Engineer: The target is homoserine dehydrogenase from a Gammaproteobacteria bacterium, possibly a single domain: MSDIPIMSIEDVETACYLRMNALDQPGVLAEVSEVFAQHNISLEAVLQKEPAEGADKVHLVLLTKKVTESNINAAIAEVESFDEIEGSVARIRLEHLD

The starting antibody Fv is: VH: EVQLQQSGAELVRPGALVKLSCKASGFTFGLKQIHWVKQRPEQGLELIGWIAEKSGLTIYDPKFQDKASITADTSSNTAYLQLSSLTSEDTAVYYCARRRPLSLGYWGQGTTLTVSS VL: DIKMTQSPSSMSASLGESVTITCKASRDISKFLSWYQQKPWKSPKTLIYYADNLADGVPSRFSGSGSGQDYSLTISSLESDDTATYYCLQQKGSLGTFGSGTKLELK

Here is the predicted structure of the unmutated complex.
């Protein structure tokens, strides 16, 4: 019986839905997108929702192409360090449907 | 009111180690991303590196990678710059700055370090 | 690593004049550039972010422009209070790089 390498969870590739609350200021979306580019994460779609009632913040929604867990964790950590990003980035992993 | 308050001036001998501090107050989310900047007398600004408080991720300019160590203490909202093996080249003013969208929007008052034999 | 070439290194100008300071990046930085003013013995102060957006509390006689690799800061209607050193900073890469600075003196 041959040895078959066991893939670590961090090597699994999935597409992800990401949502975050950001200050509504020039350049915020561009800077967030640049972090993903630097981690070699392609974006399938980007949506910026208008601010809720009286808020100075917007919801940013990103849909990524397939990415390893380690790469997207690194990108999320960097984005969460930005002053313009409130709290944590919410993540939903998208699985293929047959 | 938001503020970055840096530790006081330091006079140290060559070969010593020093740890400079930068305390954040008035910010809703604490430190977030803190950058350290060096300015030697009559010289320009050099970025040493930065820390992301939550993850502990640090990034250094290669020329400072064996000189500087950046850490943070979440409980006190304080970032630190440790400089080792001090020489006269390390005599400078050191600033901390908190990142804002596409800028370093908040700056500490600076800490003067003098390395004297 | 992104190199920033700032010019001139120093300049003199008269009250009421307009001056322009330039920064050139070694590669496209996509407007990820900010401008700072530093007076003697003081911390830097942010003037412009994202190439052409005025920071809060900064007079409108300061303006930024540029894209790609080429950026400039223009100060119109110079006042004596504008005597300072000016720096650009790129933040396209994971580590930012400052320009070498421009010392502005009013004659």
């Amino acid at each position: 019986m041959s040895d078959i390498p066991i893939m670590s969870i961090e090597d699994v590739e999935t597409a992800c839905y990401l949502r975050m609350n950001a200050l509504d200021q020039p350049g915020v979306l561009a800077e967030v997108s640049e972090v993903f580019a630097q981690h070699n994460i392609s974006l399938e779609a980007v949506l910026q929702k208008e601010p809720a009632e009286g808020a100075d913040k917007v919801h940013l929604v990103l849909l990524t192409k397939k990415v390893t867990e380690s790469n997207i964790n690194a990108a999320i950590a960097e984005v969460e360090s930005f002053d313009e990003i409130e709290g944590s980035v919410a993540r939903i992993r998208l699985e293929h449907l047959d | 009111e938001v503020q970055l308050q840096q530790s006081g001036a330091e006079l140290v001998r060559p070969g010593a180690l020093v740890k400079l501090s930068c305390k954040a107050s008035g910010f809703t989310f604490g430190l977030k991303q803190i950058h350290w900047v060096k300015q030697r007398p009559e010289q320009g600004l050099e970025l040493i590196g930065w820390i992301a408080e939550k993850s502990g991720l640090t990034i250094y300019d290669p020329k400072f990678q064996d000189k500087a160590s950046i850490t943070a203490d979440t409980s006190s909202n304080t970032a630190y710059l440790q400089l080792s093996s001090l020489t006269s080249e390390d005599t400078a003013v050191y600033y901390c700055a908190r990142r804002r969208p596409l800028s370093l929007g908040y700056w500490g008052q600076g800490t003067t370090l003098t390395v004297s034999s | 690593d992104i190199k920033m070439t700032q010019s001139p290194s120093s300049m003199s100008a008269s009250l009421g004049e307009s001056v322009t300071i330039t920064c050139k990046a070694s590669r496209d930085i996509s407007k990820f550039l900010s401008w700072y003013q530093q007076k003697p013995w003081k911390s830097p102060k942010t003037l412009i972010y994202y190439a052409d957006n005025l920071a809060d509390g900064v007079p409108s006689r300061f303006s930024g422009s540029g894209s790609g690799q080429d950026y400039s800061l223009t100060i119109s209607s110079l006042e004596s209070d504008d005597t300072a050193t000016y720096y650009c900073l790129q933040q396209k890469g994971s580590l930012g790089t400052f320009g070498s600075g421009t010392k502005l003196e009013l004659k």

Analyst: All structures and effects of sequence changes here are computed predictions, not measurements.

Engineer: Numbering sequentially along each chain, with H: for heavy, L: for light and no prefix for the target, what does H: arginine 99 to tyrosine do?

Analyst: H:Arg99, in CDR-H3, forms salt bridges with Glu31 and Glu84 and rests against Phe82. The replacement is computed to be strongly unfavorable, leaving no reliable binding pose. A neutral ring probably cannot substitute for a positive charge between those carboxylates.

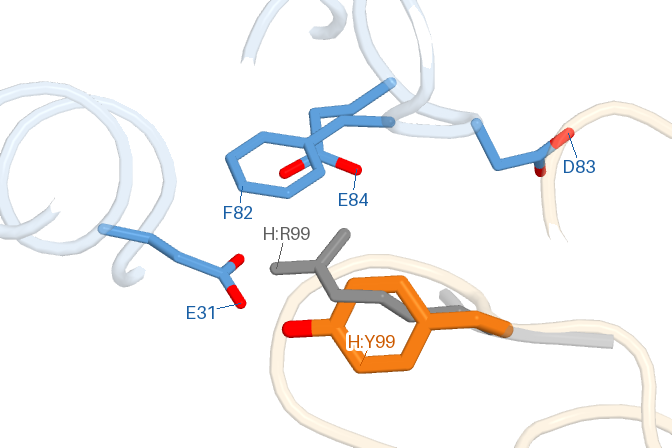
H: arginine 99 to tyrosine is overlaid on the earlier pose, with the old side chain gray, the new orange, and target Glu31, Phe82, Asp83 and Glu84 blue. Dashes in these pictures mark polar contacts in a single prediction; only those that persist from model to model count as bonds in the text.

Engineer: What about L: lysine 92 to arginine?

Analyst: This CDR-L3 lysine lies against Glu34, forms a salt bridge with it, and makes a backbone hydrogen bond to Gln38. The mutant is computed to be neutral, so the starting design remains the incumbent, the best so far. Arginine keeps only the salt bridge, while L:Tyr50 picks up Ala30. Either cation seems to serve.

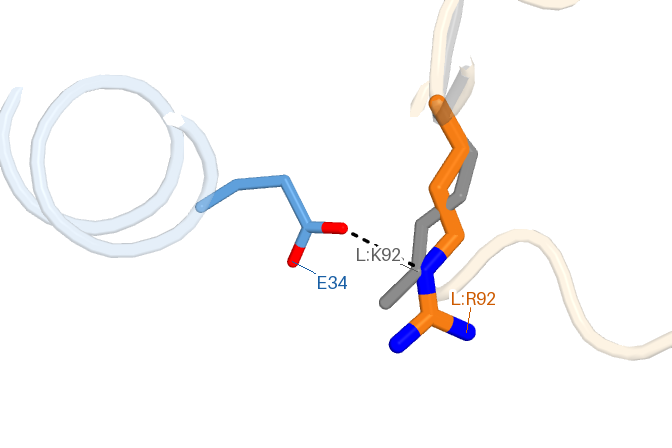
L: lysine 92 to arginine is shown beside target Glu34.

Engineer: Suppose we combine H: arginine 99 to histidine, H: proline 101 to histidine and L: lysine 92 to tyrosine.

Analyst: The arginine and lysine hold those salt bridges, and H:Pro101 in CDR-H3 touches Glu84. This is computed to be very unfavorable, and the Fv cannot be placed with confidence. Histidine is mostly uncharged, so lost charge pairing is plausible, though no single replacement can be blamed.

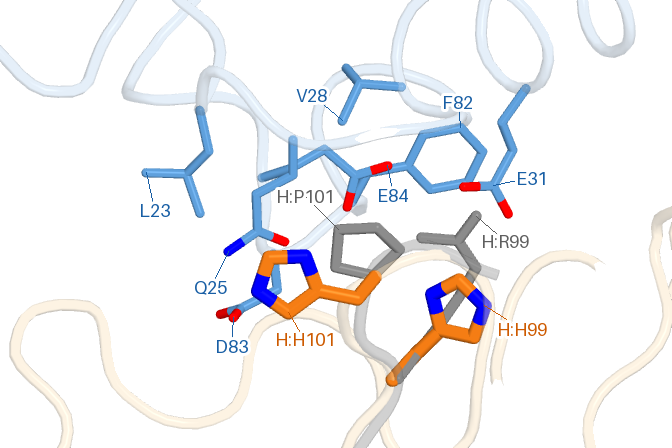
H: arginine 99 to histidine and H: proline 101 to histidine are overlaid on the earlier pose near target Glu31, Phe82 and Glu84.

Engineer: And H: lysine 32 to leucine?

Analyst: From CDR-H1, H:Lys32 hydrogen bonds to the backbone of Glu80, Phe82 and Ile85 and leans on Ser81 and Asp83. Leucine is computed to be unfavorable. It touches only Asp83, and H:Phe29 loses Glu86. The lysine's amine probably caps carbonyls exposed where a target helix ends, which a hydrocarbon cannot do.

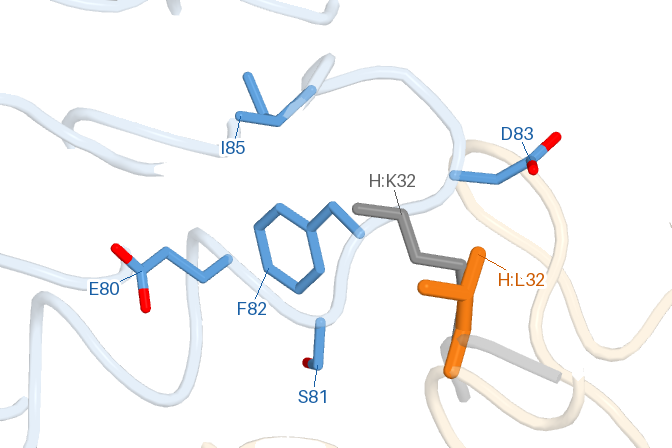
H: lysine 32 to leucine appears with target Glu80, Ser81, Phe82, Asp83 and Ile85.

Engineer: How does H: arginine 99 to glutamine fare?

Analyst: Again the arginine starts out paired with Glu31 and Glu84. Glutamine is computed to be highly unfavorable, with no dependable pose. It can hydrogen bond but is shorter and neutral, which suggests that the site needs arginine's charge, its reach, or both.

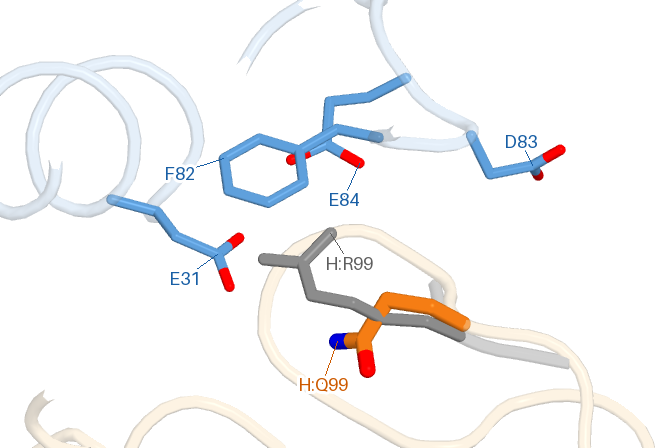
H: arginine 99 to glutamine is overlaid on the earlier pose beside target Glu31, Phe82, Asp83 and Glu84.

Engineer: What happens with L: glutamine 91 to threonine?

Analyst: L:Gln91, in CDR-L3, has no consistent target contact. Threonine is computed to be favorable, and this mutant becomes the incumbent. It only grazes Glu31, but the heavy chain's contacts shift. H:Gln33 meets Phe82, H:Arg98 settles against Asp83, and H:Arg99 trades its Glu84 salt bridge for a backbone hydrogen bond with Asp83. H:Lys32 leaves Asp83 and H:Pro101 leaves Glu84. The smaller residue may help indirectly, by letting nearby loops resettle.

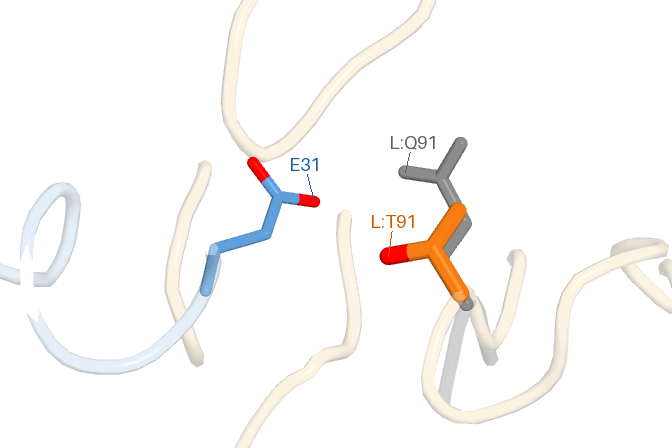
L: glutamine 91 to threonine is shown near target Glu31.

Engineer: Take H: glutamine 33 to methionine, H: leucine 102 to phenylalanine and L: phenylalanine 32 to leucine together.

Analyst: H:Gln33 in CDR-H1 hydrogen bonds with Ser81 and touches Phe82. H:Leu102 in CDR-H3 covers Gly27, Val28 and Glu31, with a backbone hydrogen bond to Glu31. L:Phe32 in CDR-L1 lies on Ala30, Glu31 and Glu34. The combination is computed to be strongly unfavorable and yields no trustworthy pose. Reshaping side chains that meet the same target helix may spoil their fit, but the effects are not separable.

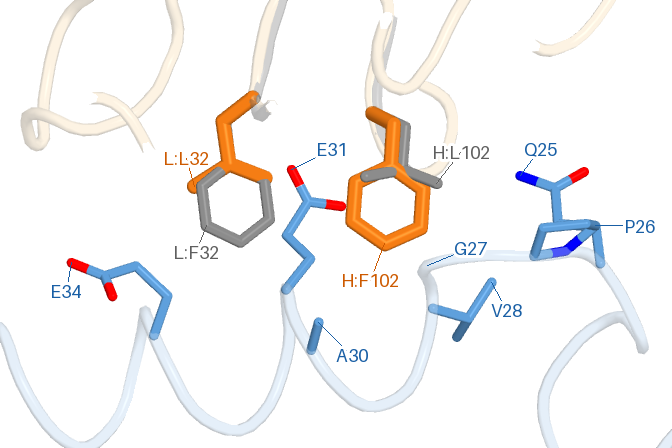
H: leucine 102 to phenylalanine and L: phenylalanine 32 to leucine are overlaid on the earlier pose by target Gly27, Ala30, Glu31 and Glu34.

Engineer: What of H: arginine 100 to isoleucine, H: leucine 102 to glutamine and L: phenylalanine 32 to valine?

Analyst: H:Arg100 in CDR-H3 only brushes Leu23, Gln25, Glu31, Asp83 and Glu84, while the others cover that helix. The mutant is computed to be unfavorable by a wide margin, and its placement is uncertain. Reduced hydrophobic cover could be responsible, as could the lost positive charge.

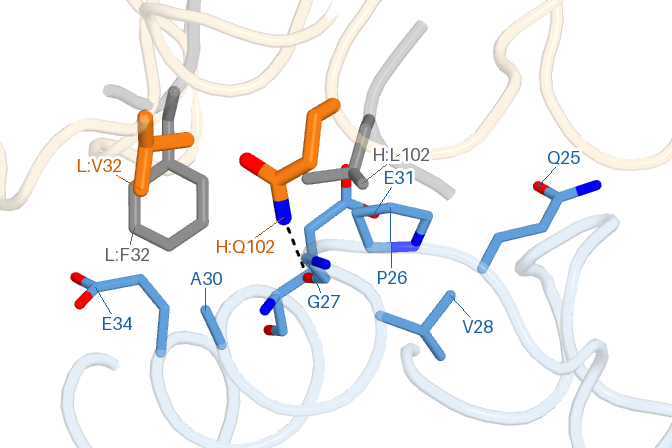
H: leucine 102 to glutamine and L: phenylalanine 32 to valine appear with target Gly27, Val28, Ala30, Glu31 and Glu34.

Engineer: How about H: serine 55 to glycine, L: tyrosine 49 to tryptophan and L: serine 94 to glycine?

Analyst: H:Ser55 in CDR-H2 skims Ala77, framework L:Tyr49 rests on Gln25 and Pro26, and L:Ser94 in CDR-L3 skims Gln38 and Glu78. The set is computed to be neutral, and the incumbent stays. Tryptophan keeps Gln25, and the glycines touch almost nothing. Gains elsewhere, such as H:Arg99 pairing with Glu84, may offset losses around Phe82 and Asp83.

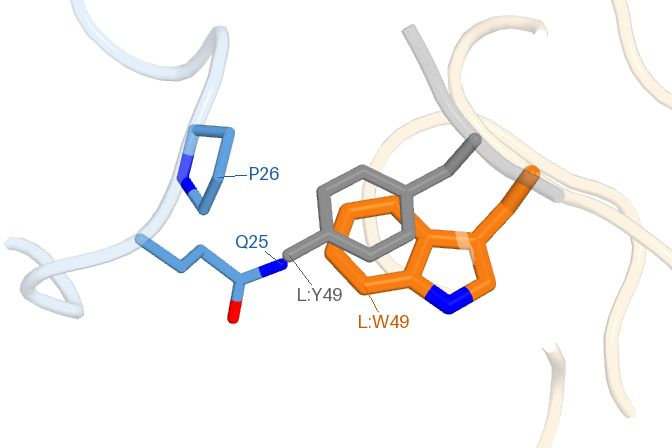
L: tyrosine 49 to tryptophan is shown with target Gln25 and Pro26.

Engineer: What does H: lysine 32 to leucine do with L:Thr91 present?

Analyst: Here the lysine bonds to the backbone of Glu80 and Ile85 and touches Ser81. Its replacement is computed to be very unfavorable. Leucine reaches only Asp83, H:Phe29 loses Glu86, and H:Gln33 loses its packing and backbone bond with Ser81. The lysine seems to anchor its whole loop.

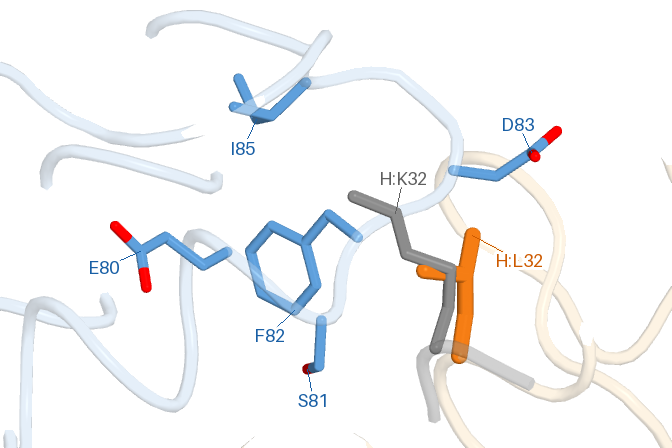
H: lysine 32 to leucine is drawn against target Glu80, Ser81, Phe82, Asp83 and Ile85.

Engineer: And L: tyrosine 49 to leucine?

Analyst: The tyrosine sits against Gln25 and Pro26. Leucine is computed to make little difference and is not kept. It merely grazes Gln25, while H:Pro101 gains Val28. An aromatic ring appears dispensable here.

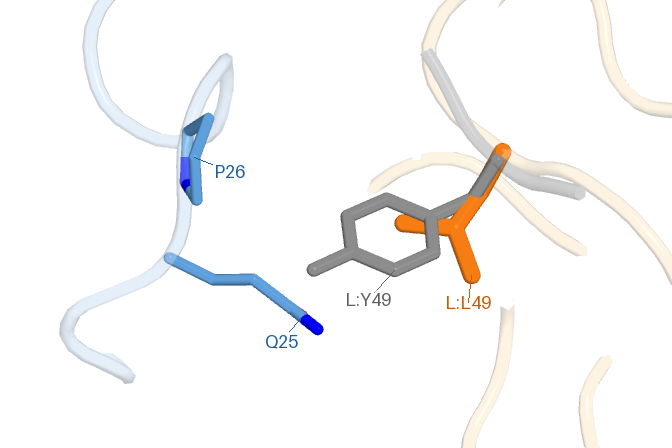
L: tyrosine 49 to leucine appears beside target Gln25 and Pro26.

Engineer: What follows from H: proline 101 to leucine?

Analyst: In the incumbent, the proline contacts Phe82. Leucine is computed to be favorable and is carried forward. It lies against Gln25 and Glu84 and makes a backbone hydrogen bond to Glu84. H:Arg100 gains a salt bridge with Asp83 and H:Lys32 meets Phe82 and Asp83, though the heavy-chain contacts gained with L:Thr91 disappear. Unlike proline, leucine has a backbone NH to donate, and that or its longer reach may explain the gain.

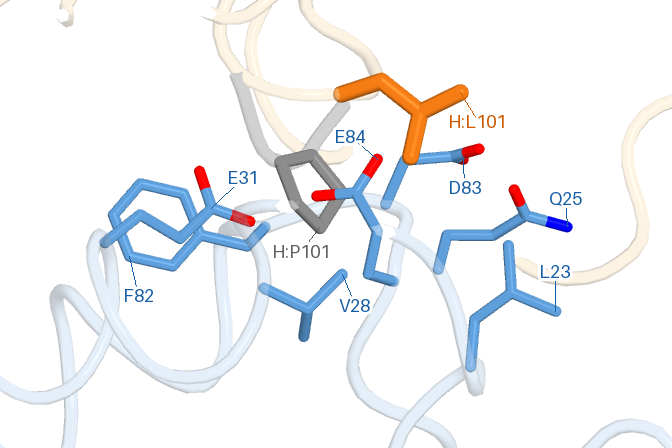
H: proline 101 to leucine is shown among target residues including Gln25, Phe82, Asp83 and Glu84.

Engineer: Consider H: phenylalanine 29 to tryptophan, L: tyrosine 50 to asparagine and L: glycine 93 to arginine.

Analyst: H:Phe29 in CDR-H1 touches Glu86, L:Tyr50 in CDR-L2 covers Pro26, Gly27 and Ala30, and L:Gly93 in CDR-L3 brushes Gln38. Together the replacements are computed to be unfavorable. Tryptophan adds Gly87, but asparagine only skims Gly27, and arginine only skims Glu34 and Gln38. L:Asn53 loses Pro26, and L:Tyr49 loses a hydrogen bond to Gln25. Uncovering the Pro26 loop may outweigh new contacts at Glu78 and Glu80.

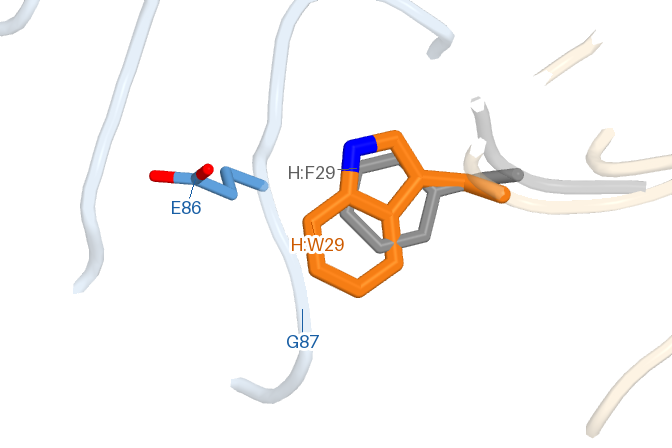
H: phenylalanine 29 to tryptophan is drawn with target Glu86 and Gly87.

Engineer: How does H: threonine 28 to serine compare?

Analyst: This CDR-H1 threonine makes no lasting target contact. The mutant is computed to be neutral, leaving the incumbent in place. Serine makes none either, so the missing methyl group probably matters little.

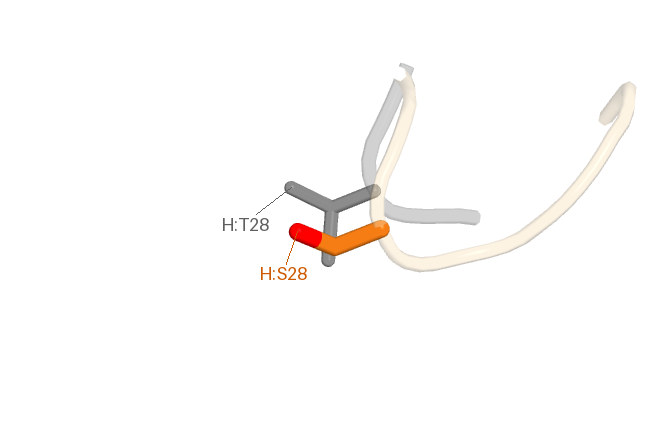
H: threonine 28 to serine is shown, with no target residue near enough to draw.

Engineer: What about H: phenylalanine 29 to serine, H: glutamate 53 to alanine and L: asparagine 53 to glutamine?

Analyst: H:Phe29 leans on Glu86, H:Glu53 in CDR-H2 has no stable contact, and L:Asn53 in CDR-L2 touches Pro26. This mutant is computed to be favorable and takes over as incumbent. Serine hydrogen bonds to Asp83, alanine stays clear of the target, and glutamine keeps Pro26. H:Leu57 gains Glu78, while L:Tyr49 loses its bond to Gln25. The new hydrogen bond may help, as may removing a negative charge near an acidic surface, but neither is isolated.

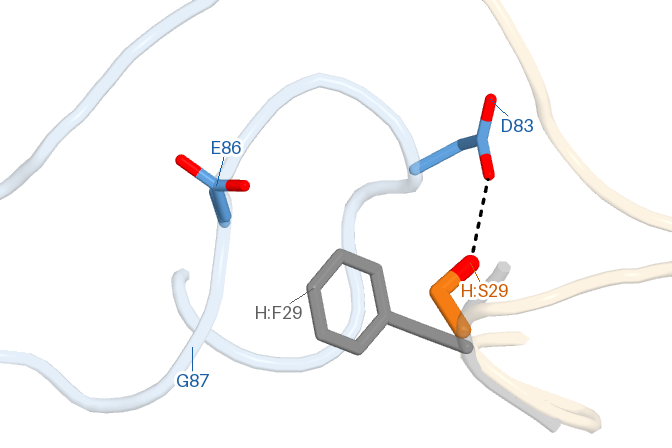
H: phenylalanine 29 to serine appears with target Asp83, Glu86 and Gly87.

Engineer: And L: phenylalanine 32 to tryptophan?

Analyst: The phenyl ring lies across Ala30, Glu31 and Glu34. Tryptophan is computed to be unfavorable. It touches the same residues, so the local contacts do not explain the result. H:Ser29 loses its bond to Asp83, perhaps because the larger ring shifts the Fv.

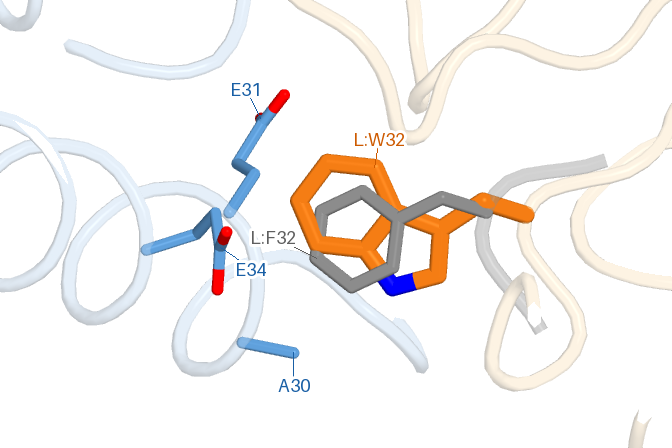
L: phenylalanine 32 to tryptophan is shown against target Ala30, Glu31 and Glu34.

Engineer: What comes of H: glutamine 33 to methionine, H: leucine 101 to phenylalanine and L: lysine 92 to arginine?

Analyst: H:Gln33 bonds to Ser81 through both side chain and backbone, H:Leu101 contacts Gln25 and Glu84, and L:Lys92 engages Glu34 and Gln38. The combination is computed to be unfavorable. Methionine adds Phe82 but loses the side-chain hydrogen bond, phenylalanine adds Leu23, and arginine keeps Glu34 without Gln38. H:Arg99 regains Glu84, and H:Lys32 leaves Asp83. Since L:Arg92 alone is neutral in the starting design, the heavy-chain replacements are likelier causes.

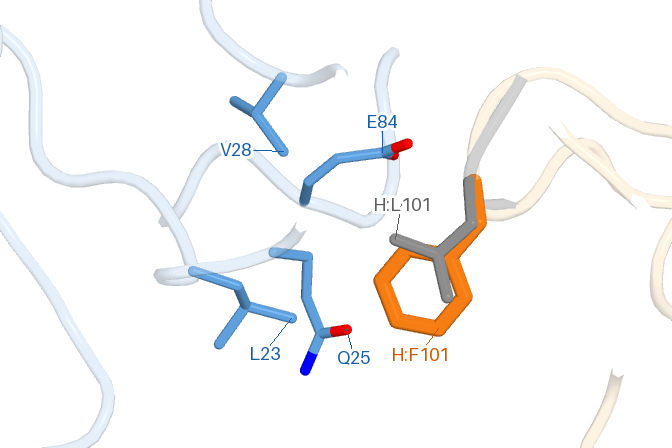
H: leucine 101 to phenylalanine is drawn with target Leu23, Gln25, Val28 and Glu84.

Engineer: Which design comes out best overall?

Analyst: The one carrying L:Thr91, H:Leu101, H:Ser29, H:Ala53 and L:Gln53. It is computed to be far more favorable than the start, with a confidently predicted interface: VH: EVQLQQSGAELVRPGALVKLSCKASGFTSGLKQIHWVKQRPEQGLELIGWIAAKSGLTIYDPKFQDKASITADTSSNTAYLQLSSLTSEDTAVYYCARRRLLSLGYWGQGTTLTVSS VL: DIKMTQSPSSMSASLGESVTITCKASRDISKFLSWYQQKPWKSPKTLIYYADQLADGVPSRFSGSGSGQDYSLTISSLESDDTATYYCLQTKGSLGTFGSGTKLELK

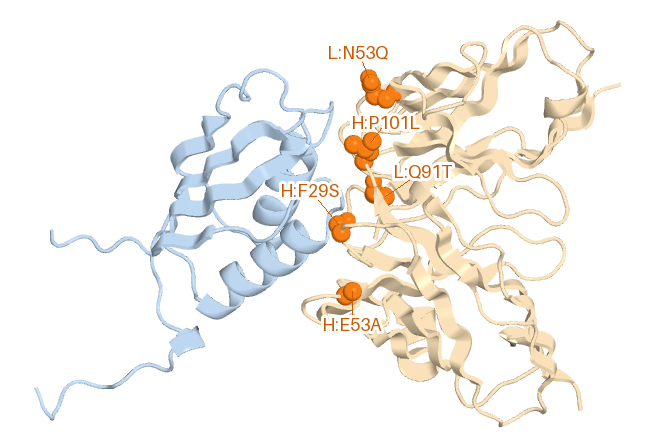
The whole final complex shows the target in pale blue, the binder in pale orange, and side chains that differ from the start as orange spheres.

Engineer: So what does this target want from a binder?

Analyst: The predictions favor positive side chains facing its acidic surface. The clearest cases are H:Arg99 at Glu31 and H:Lys32 at the backbone of Glu80 and Ile85. Supporting salt bridges join H:Arg98 and H:Arg100 to Asp83, H:Lys54 to Glu80, and lysine or arginine at L:92 to Glu34.

They also favor fitted hydrophobic cover from Gln25 to Glu34, supplied by H:Leu101, H:Leu102, L:Phe32 and L:Tyr50, with a small threonine at L:91. Polar H:Gln33 and H:Ser29 suit Ser81 and Asp83. The evidence for those two, H:Leu102 and L:Tyr50 comes only from combined replacements. H:28 and L:49 appear tolerant.

The predictions argue against neutral residues at H:99, leucine at H:32 and tryptophan at L:32. Bulk alone is a poor guide, since mutants whose larger rings reach extra target residues can still be computed to be unfavorable.